# Nanobody contacts on a rodent interleukin

The binder covers two helical stretches of its target and the loop that joins them, a surface where hydrophobic side chains lie among polar and charged ones. The target is an interleukin family protein from a muroid rodent, and the binder is a 112-residue nanobody.

Target sequence: MKAQCASRWLLGMVFVLCSVHIYSLRRCLVSVDMRLLEKSFQEIRRTLQTKDTFKNVTILSTLENLRSIKPVDVCCVTNNLLTFYRDRVFKDHQETSLEVVRRISRIANSFLHMQKTLEQCVHRQCHCSQEATNATRTIHDNYNQLEVSSAALKSLGELNIFLAWIDRNHQETSAT

Starting binder: EVQLVESGGGLVQAGGSLRLSCVASGITVEKEILAWYRQPPGNERDWVATIHGDQTLSADSVKGRFTVSRDNAKNTLYLQMNSLEPEDTATYYCWDFRQVIWGQGTLVTVSS

Numbering runs sequentially along each chain and follows no antibody scheme. All structures and binding effects here come from computation, with nothing measured.

At the start, the binder's CDR2 loop gathers around target Leu98, while its Ile33 and Trp47 rest on target Val101 and Arg102, respectively. CDR3 spans both helices, reaching target Phe90, Ser105 and Leu112, and binder framework residue Trp102 hydrogen-bonds to target Asn109.

## CDR2 and CDR3 against the helices

Round 1. The predicted verdict on binder Leu57 to Tyr is reduced binding. In CDR2, the leucine lies against target Leu98 and Glu99. The tyrosine variant cannot be placed reliably, so there are no new contacts to explain the loss. The starting design remains the current lead.

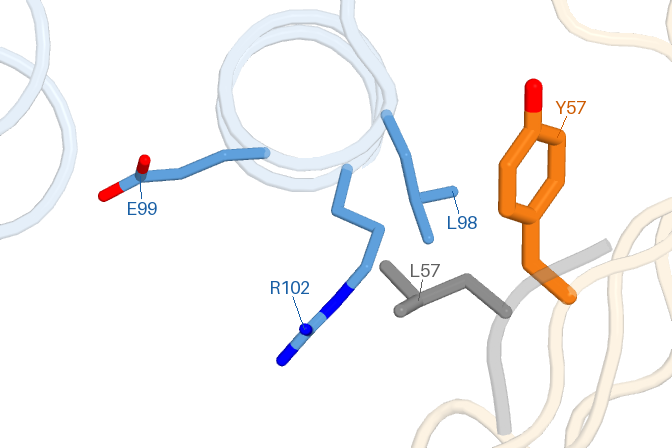
Binder Leu57 to Tyr, with the old side chain in gray, the new one in orange, and target Leu98, Glu99 and Arg102 in blue. These views use one predicted model apiece and draw its polar contacts as dashes; the discussion ignores those that don't recur across predictions.

Round 2. Together, Phe97 to Gly and Arg98 to His render the binder more potent in predicted binding. In CDR3, Phe97 presses on target His93, Val101, Ile104 and Ser105, whereas glycine only grazes Phe90, Ser105 and Ala108. Binder Arg98 leans on target Lys91 and hydrogen-bonds to the His93 backbone; histidine instead makes a backbone-to-backbone hydrogen bond with Lys91 and rests on His93. Binder Trp95 also gains contact with target Ala108. The phenyl ring may crowd the site, though this round cannot separate the edits. Both carry forward.

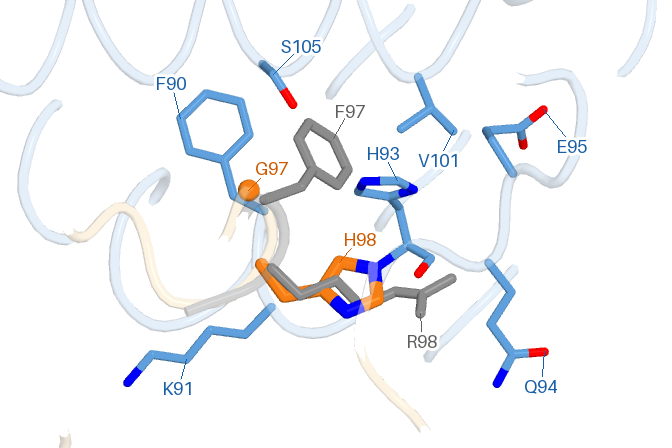
Binder Phe97 to Gly and Arg98 to His, near target Phe90, Lys91, His93, Val101 and Ser105.

Round 3. The CDR3 edit Gln99 to Pro in the binder greatly weakens modelled binding. Glutamine only brushes target Lys91, yet the proline variant has no dependable bound structure. Proline restricts the backbone and removes its amide hydrogen, which may disturb the loop's shape. Gln99 stays.

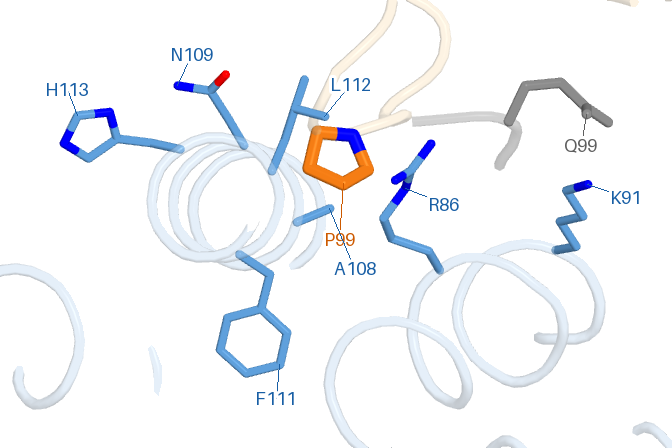
Binder Gln99 to Pro, laid onto the earlier design's pose, with target Arg86, Lys91, Ala108 and Leu112.

Round 4. Applied to the current lead, Leu57 to Gln with Val100 to Leu is predicted to disfavor binding strongly. Binder Leu57 meets target Leu98 and Glu99, and binder Val100 sits among target Arg86, Phe90, Ala108 and Leu112. The variant's placement is uncertain. Added polarity in CDR2, added bulk in CDR3, or both could be responsible, and neither edit is kept.

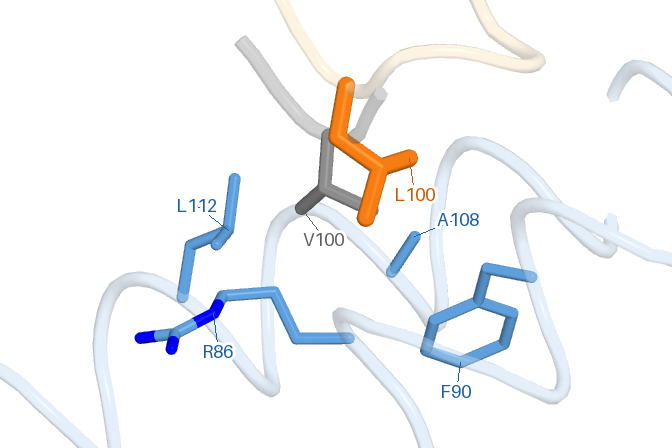
Binder Val100 to Leu, with target Arg86, Phe90, Ala108 and Leu112.

Round 5. The computed verdict on binder Leu57 to Lys is sharply reduced binding. Leucine's packing against target Leu98 and Glu99 gives way to an unreliable pose. Although lysine could in principle pair with the glutamate, the result suggests that nonpolar cover for target Leu98 matters more. The edit is dropped.

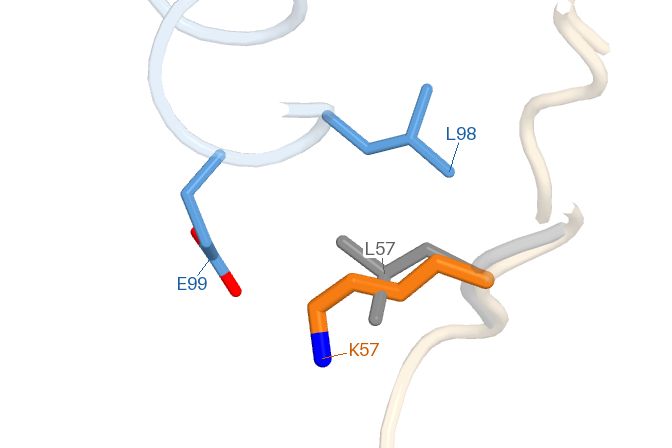
Binder Leu57 to Lys, laid onto the earlier design's pose, beside target Leu98 and Glu99.

## CDR3 beside target Ser105 and Lys91

Round 6. Gly97 to Ser leaves the binder about equally potent in predicted binding. Glycine's faint contacts with target Phe90, Ser105 and Ala108 are replaced by a hydrogen bond to Ser105. That bond may only repay the cost of taking the polar groups out of water. The current lead keeps glycine.

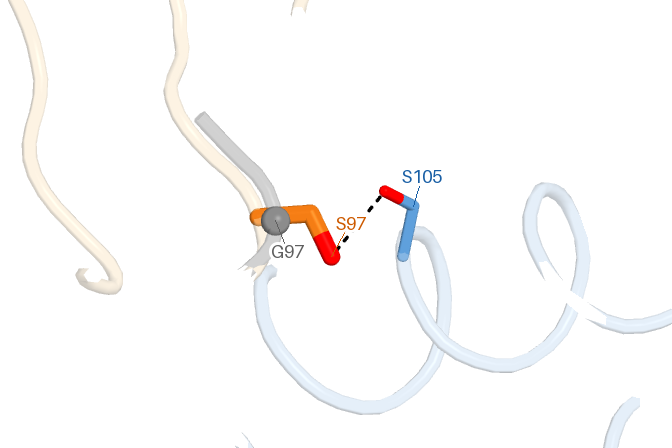
Binder Gly97 to Ser, beside target Ser105.

Round 7. The CDR3 reversion His98 to Arg in the binder strengthens modelled binding. Histidine hydrogen-bonds to the backbone of target Lys91 and rests on His93. Arginine bonds to the backbones of both and lies along Lys91, plausibly anchoring the loop better. Binder His52 also picks up target Val101.

This becomes the current lead. It differs from the start only by Phe97 to Gly, so that edit is a predicted improvement in its own right.

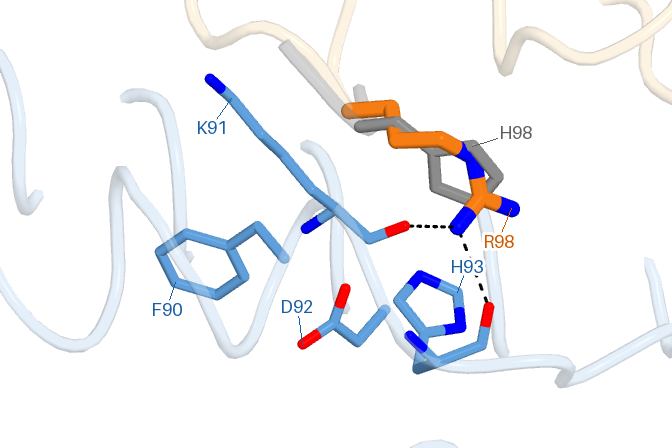
Binder His98 to Arg, with target Phe90, Lys91, Asp92 and His93.

## CDR2 around target Leu98

Round 8. Applied to the current lead, Gln55 to Arg disfavors predicted binding. Both residues hydrogen-bond to the backbone of target Thr96, but only glutamine also packs against target Leu98. Elsewhere, binder Leu57 gains target Glu99 and binder Trp95 trades target Leu112 for Ser105, while binder His52 and Arg98 lose their packing on target Val101 and Lys91, respectively. The losses appear to outweigh the gains, and Gln55 stays.

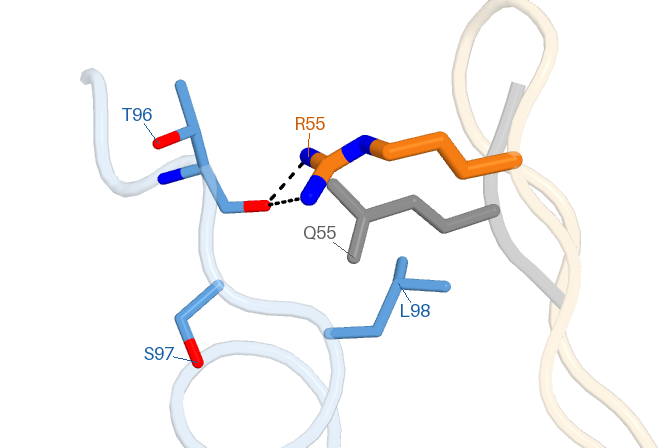
Binder Gln55 to Arg, with target Thr96, Ser97 and Leu98.

Round 9. For binder His52 to Asp with Leu57 to Ile, the predicted verdict is much reduced binding. The original residues contact target Val101 and Leu98, respectively, and the variant finds no trustworthy placement. A charge near the valine or a branched side chain that fits differently could each be costly. Both edits are discarded.

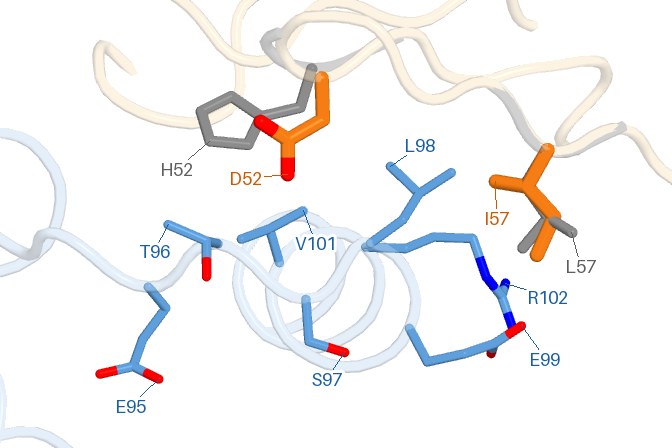
Binder His52 to Asp and Leu57 to Ile, laid onto the earlier design's pose, with target Glu95, Thr96, Leu98 and Val101.

Round 10. Thr56 to Trp and Leu57 to Tyr render the binder far less potent in computed binding. Tryptophan, like threonine, hardly reaches target Leu98. Tyrosine keeps leucine's contact with that residue and adds target Arg102. These contacts do not explain the loss, though tyrosine alone is also unfavorable in round 1. The current lead stands.

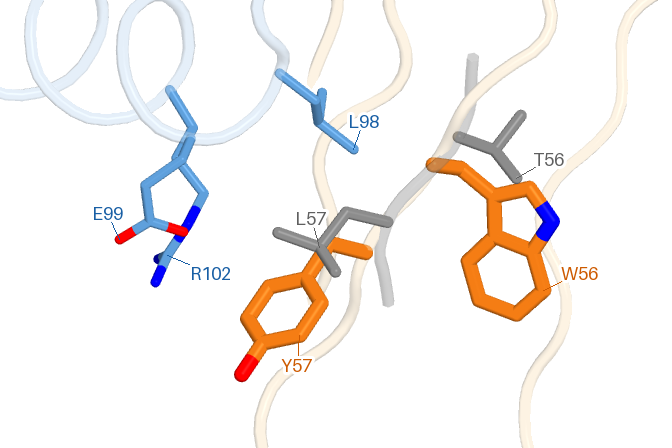
Binder Thr56 to Trp and Leu57 to Tyr, with target Leu98, Glu99 and Arg102.

## The interface rim and the CDR3 patch

Round 11. The binder's CDR2 edit Thr56 to Asp and CDR3 edit Val100 to Ile together greatly weaken predicted binding. Position 56 still skims target Leu98, and position 100 still meets target Arg86, Phe90, Ala108 and Leu112, so the contacts offer no explanation. The new charge or the extra methyl group may be at fault. Neither edit carries forward.

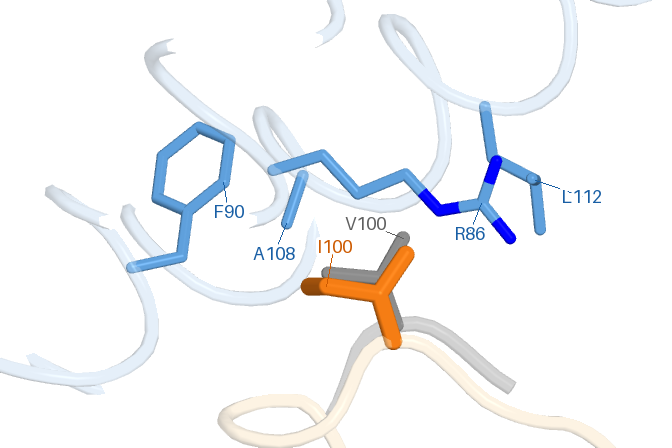
Binder Val100 to Ile, with target Arg86, Phe90, Ala108 and Leu112.

Round 12. Applied to the current lead, Gln99 to Met is expected to disfavor binding. Methionine packs against target Lys91, which glutamine scarcely reaches. The closer contact brings no net benefit, and the cause of the loss is unclear. Glutamine is retained.

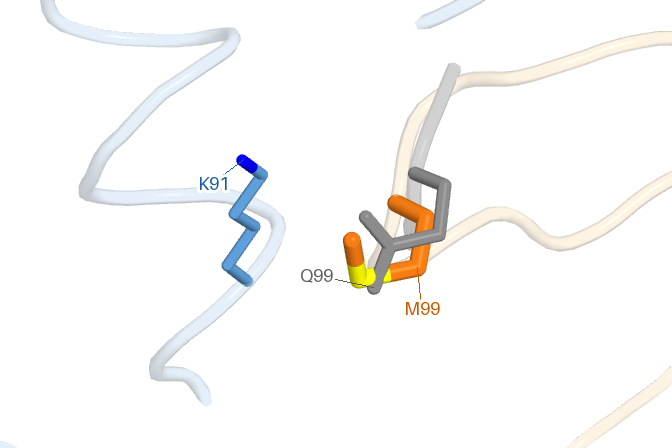
Binder Gln99 to Met, beside target Lys91.

Round 13. The modelled verdict on binder Gly97 to Leu with Arg98 to Pro is essentially unchanged binding. Leucine turns glycine's glancing contacts into packing against target Ile104 and Ser105. Proline gives up arginine's hydrogen bonds to the target backbone and only brushes Arg86, Phe90 and Lys91. Binder Leu57 gains target Glu99, binder His52 loses target Val101, and binder Trp95 shifts from target Leu112 to Ser105. A gain at 97 may cancel a loss at 98. The pair is not adopted.

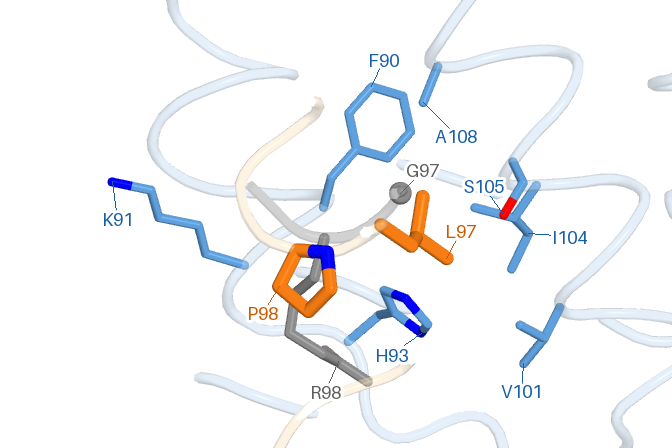
Binder Gly97 to Leu and Arg98 to Pro, with target Phe90, Lys91, His93, Ile104 and Ser105.

## The target surface from Thr96 to Ser105

Round 14. His52 to Leu is predicted to render the binder more potent at binding. This CDR2 position exchanges contact with target Val101 for Thr96. Binder Leu57 gains target Glu99, and binder Trp95 again swaps target Leu112 for Ser105. Those secondary shifts also occur in rounds 8 and 13 without improvement, so a better local fit of the nonpolar leucine seems the likelier cause. The edit joins the current lead.

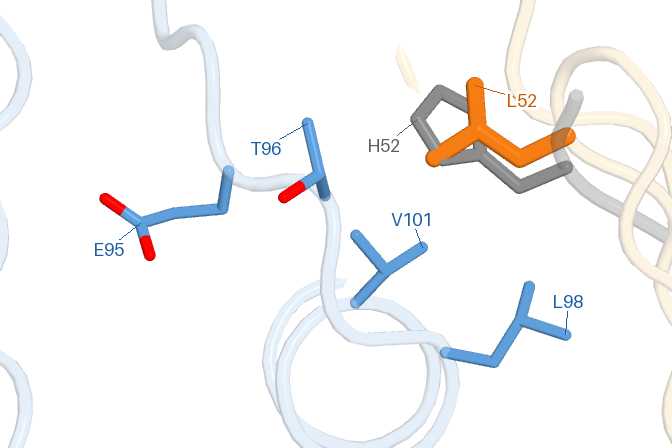
Binder His52 to Leu, with target Glu95, Thr96, Leu98 and Val101.

Round 15. The binder's CDR2 edit Leu57 to Phe and CDR3 edit Gly97 to Leu jointly strengthen computed binding. Phenylalanine keeps target Leu98 and lets go of Glu99, while Leu97 packs against target Ile104 and Ser105, where glycine offers little. Binder Trp47 and Thr50 close in on target Leu98, although binder Gln55 loses both that contact and its hydrogen bond to target Thr96. Better nonpolar packing at either site could explain the gain, so neither edit takes sole credit. Both are kept.

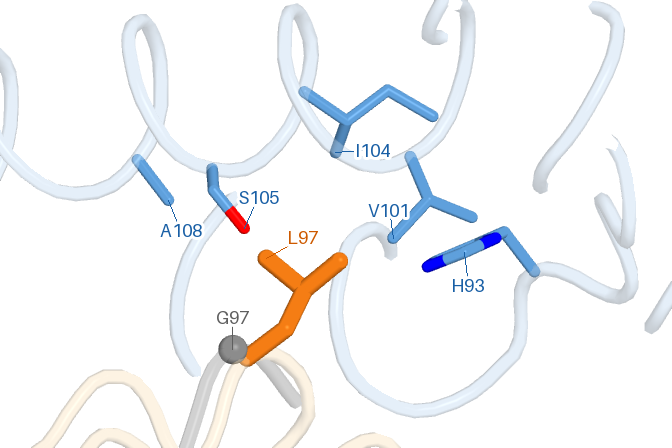
Binder Gly97 to Leu, with target His93, Val101, Ile104, Ser105 and Ala108.

## The whole interface

The best design overall carries His52 to Leu, Leu57 to Phe and Phe97 to Leu. Its predicted binding is far better than that of the start, and its interface is modelled with confidence.

Final binder: EVQLVESGGGLVQAGGSLRLSCVASGITVEKEILAWYRQPPGNERDWVATILGDQTFSADSVKGRFTVSRDNAKNTLYLQMNSLEPEDTATYYCWDLRQVIWGQGTLVTVSS

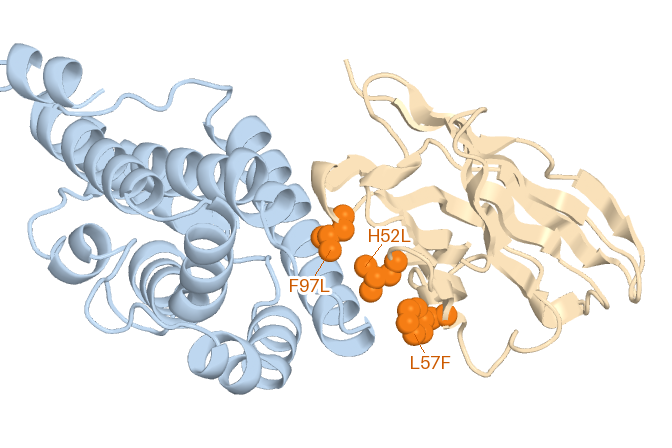
The whole final complex, with the target in pale blue, the binder in pale orange, and side chains that differ from the start as orange spheres.

The predictions favor largely nonpolar cover for target Leu98 and Val101. Binder Trp47, Thr50 and Phe57 surround the first, and binder Ile33 and Leu52 meet the second. Binder position 57 accepts leucine, or phenylalanine when accompanied by Leu97. Tyrosine and lysine each fare worse than leucine, suggesting that a polar tip is unwelcome.

In CDR3, the favored design places Leu97 against target Ile104 and Ser105, at a position where even glycine outperforms phenylalanine. Binder Arg98 holds the target backbone at Lys91 and His93, and binder Val100 fits the patch around target Phe90 and Leu112. Binder Trp95 and Trp102, never edited here, hydrogen-bond to target Ser105 and Asn109, respectively.

The predictions argue against arginine at binder position 55 and against proline or methionine at 99. Aspartate at 52, tryptophan or aspartate at 56, glutamine or isoleucine at 57, and larger side chains at 100 also call for caution, although each is tested only alongside another edit.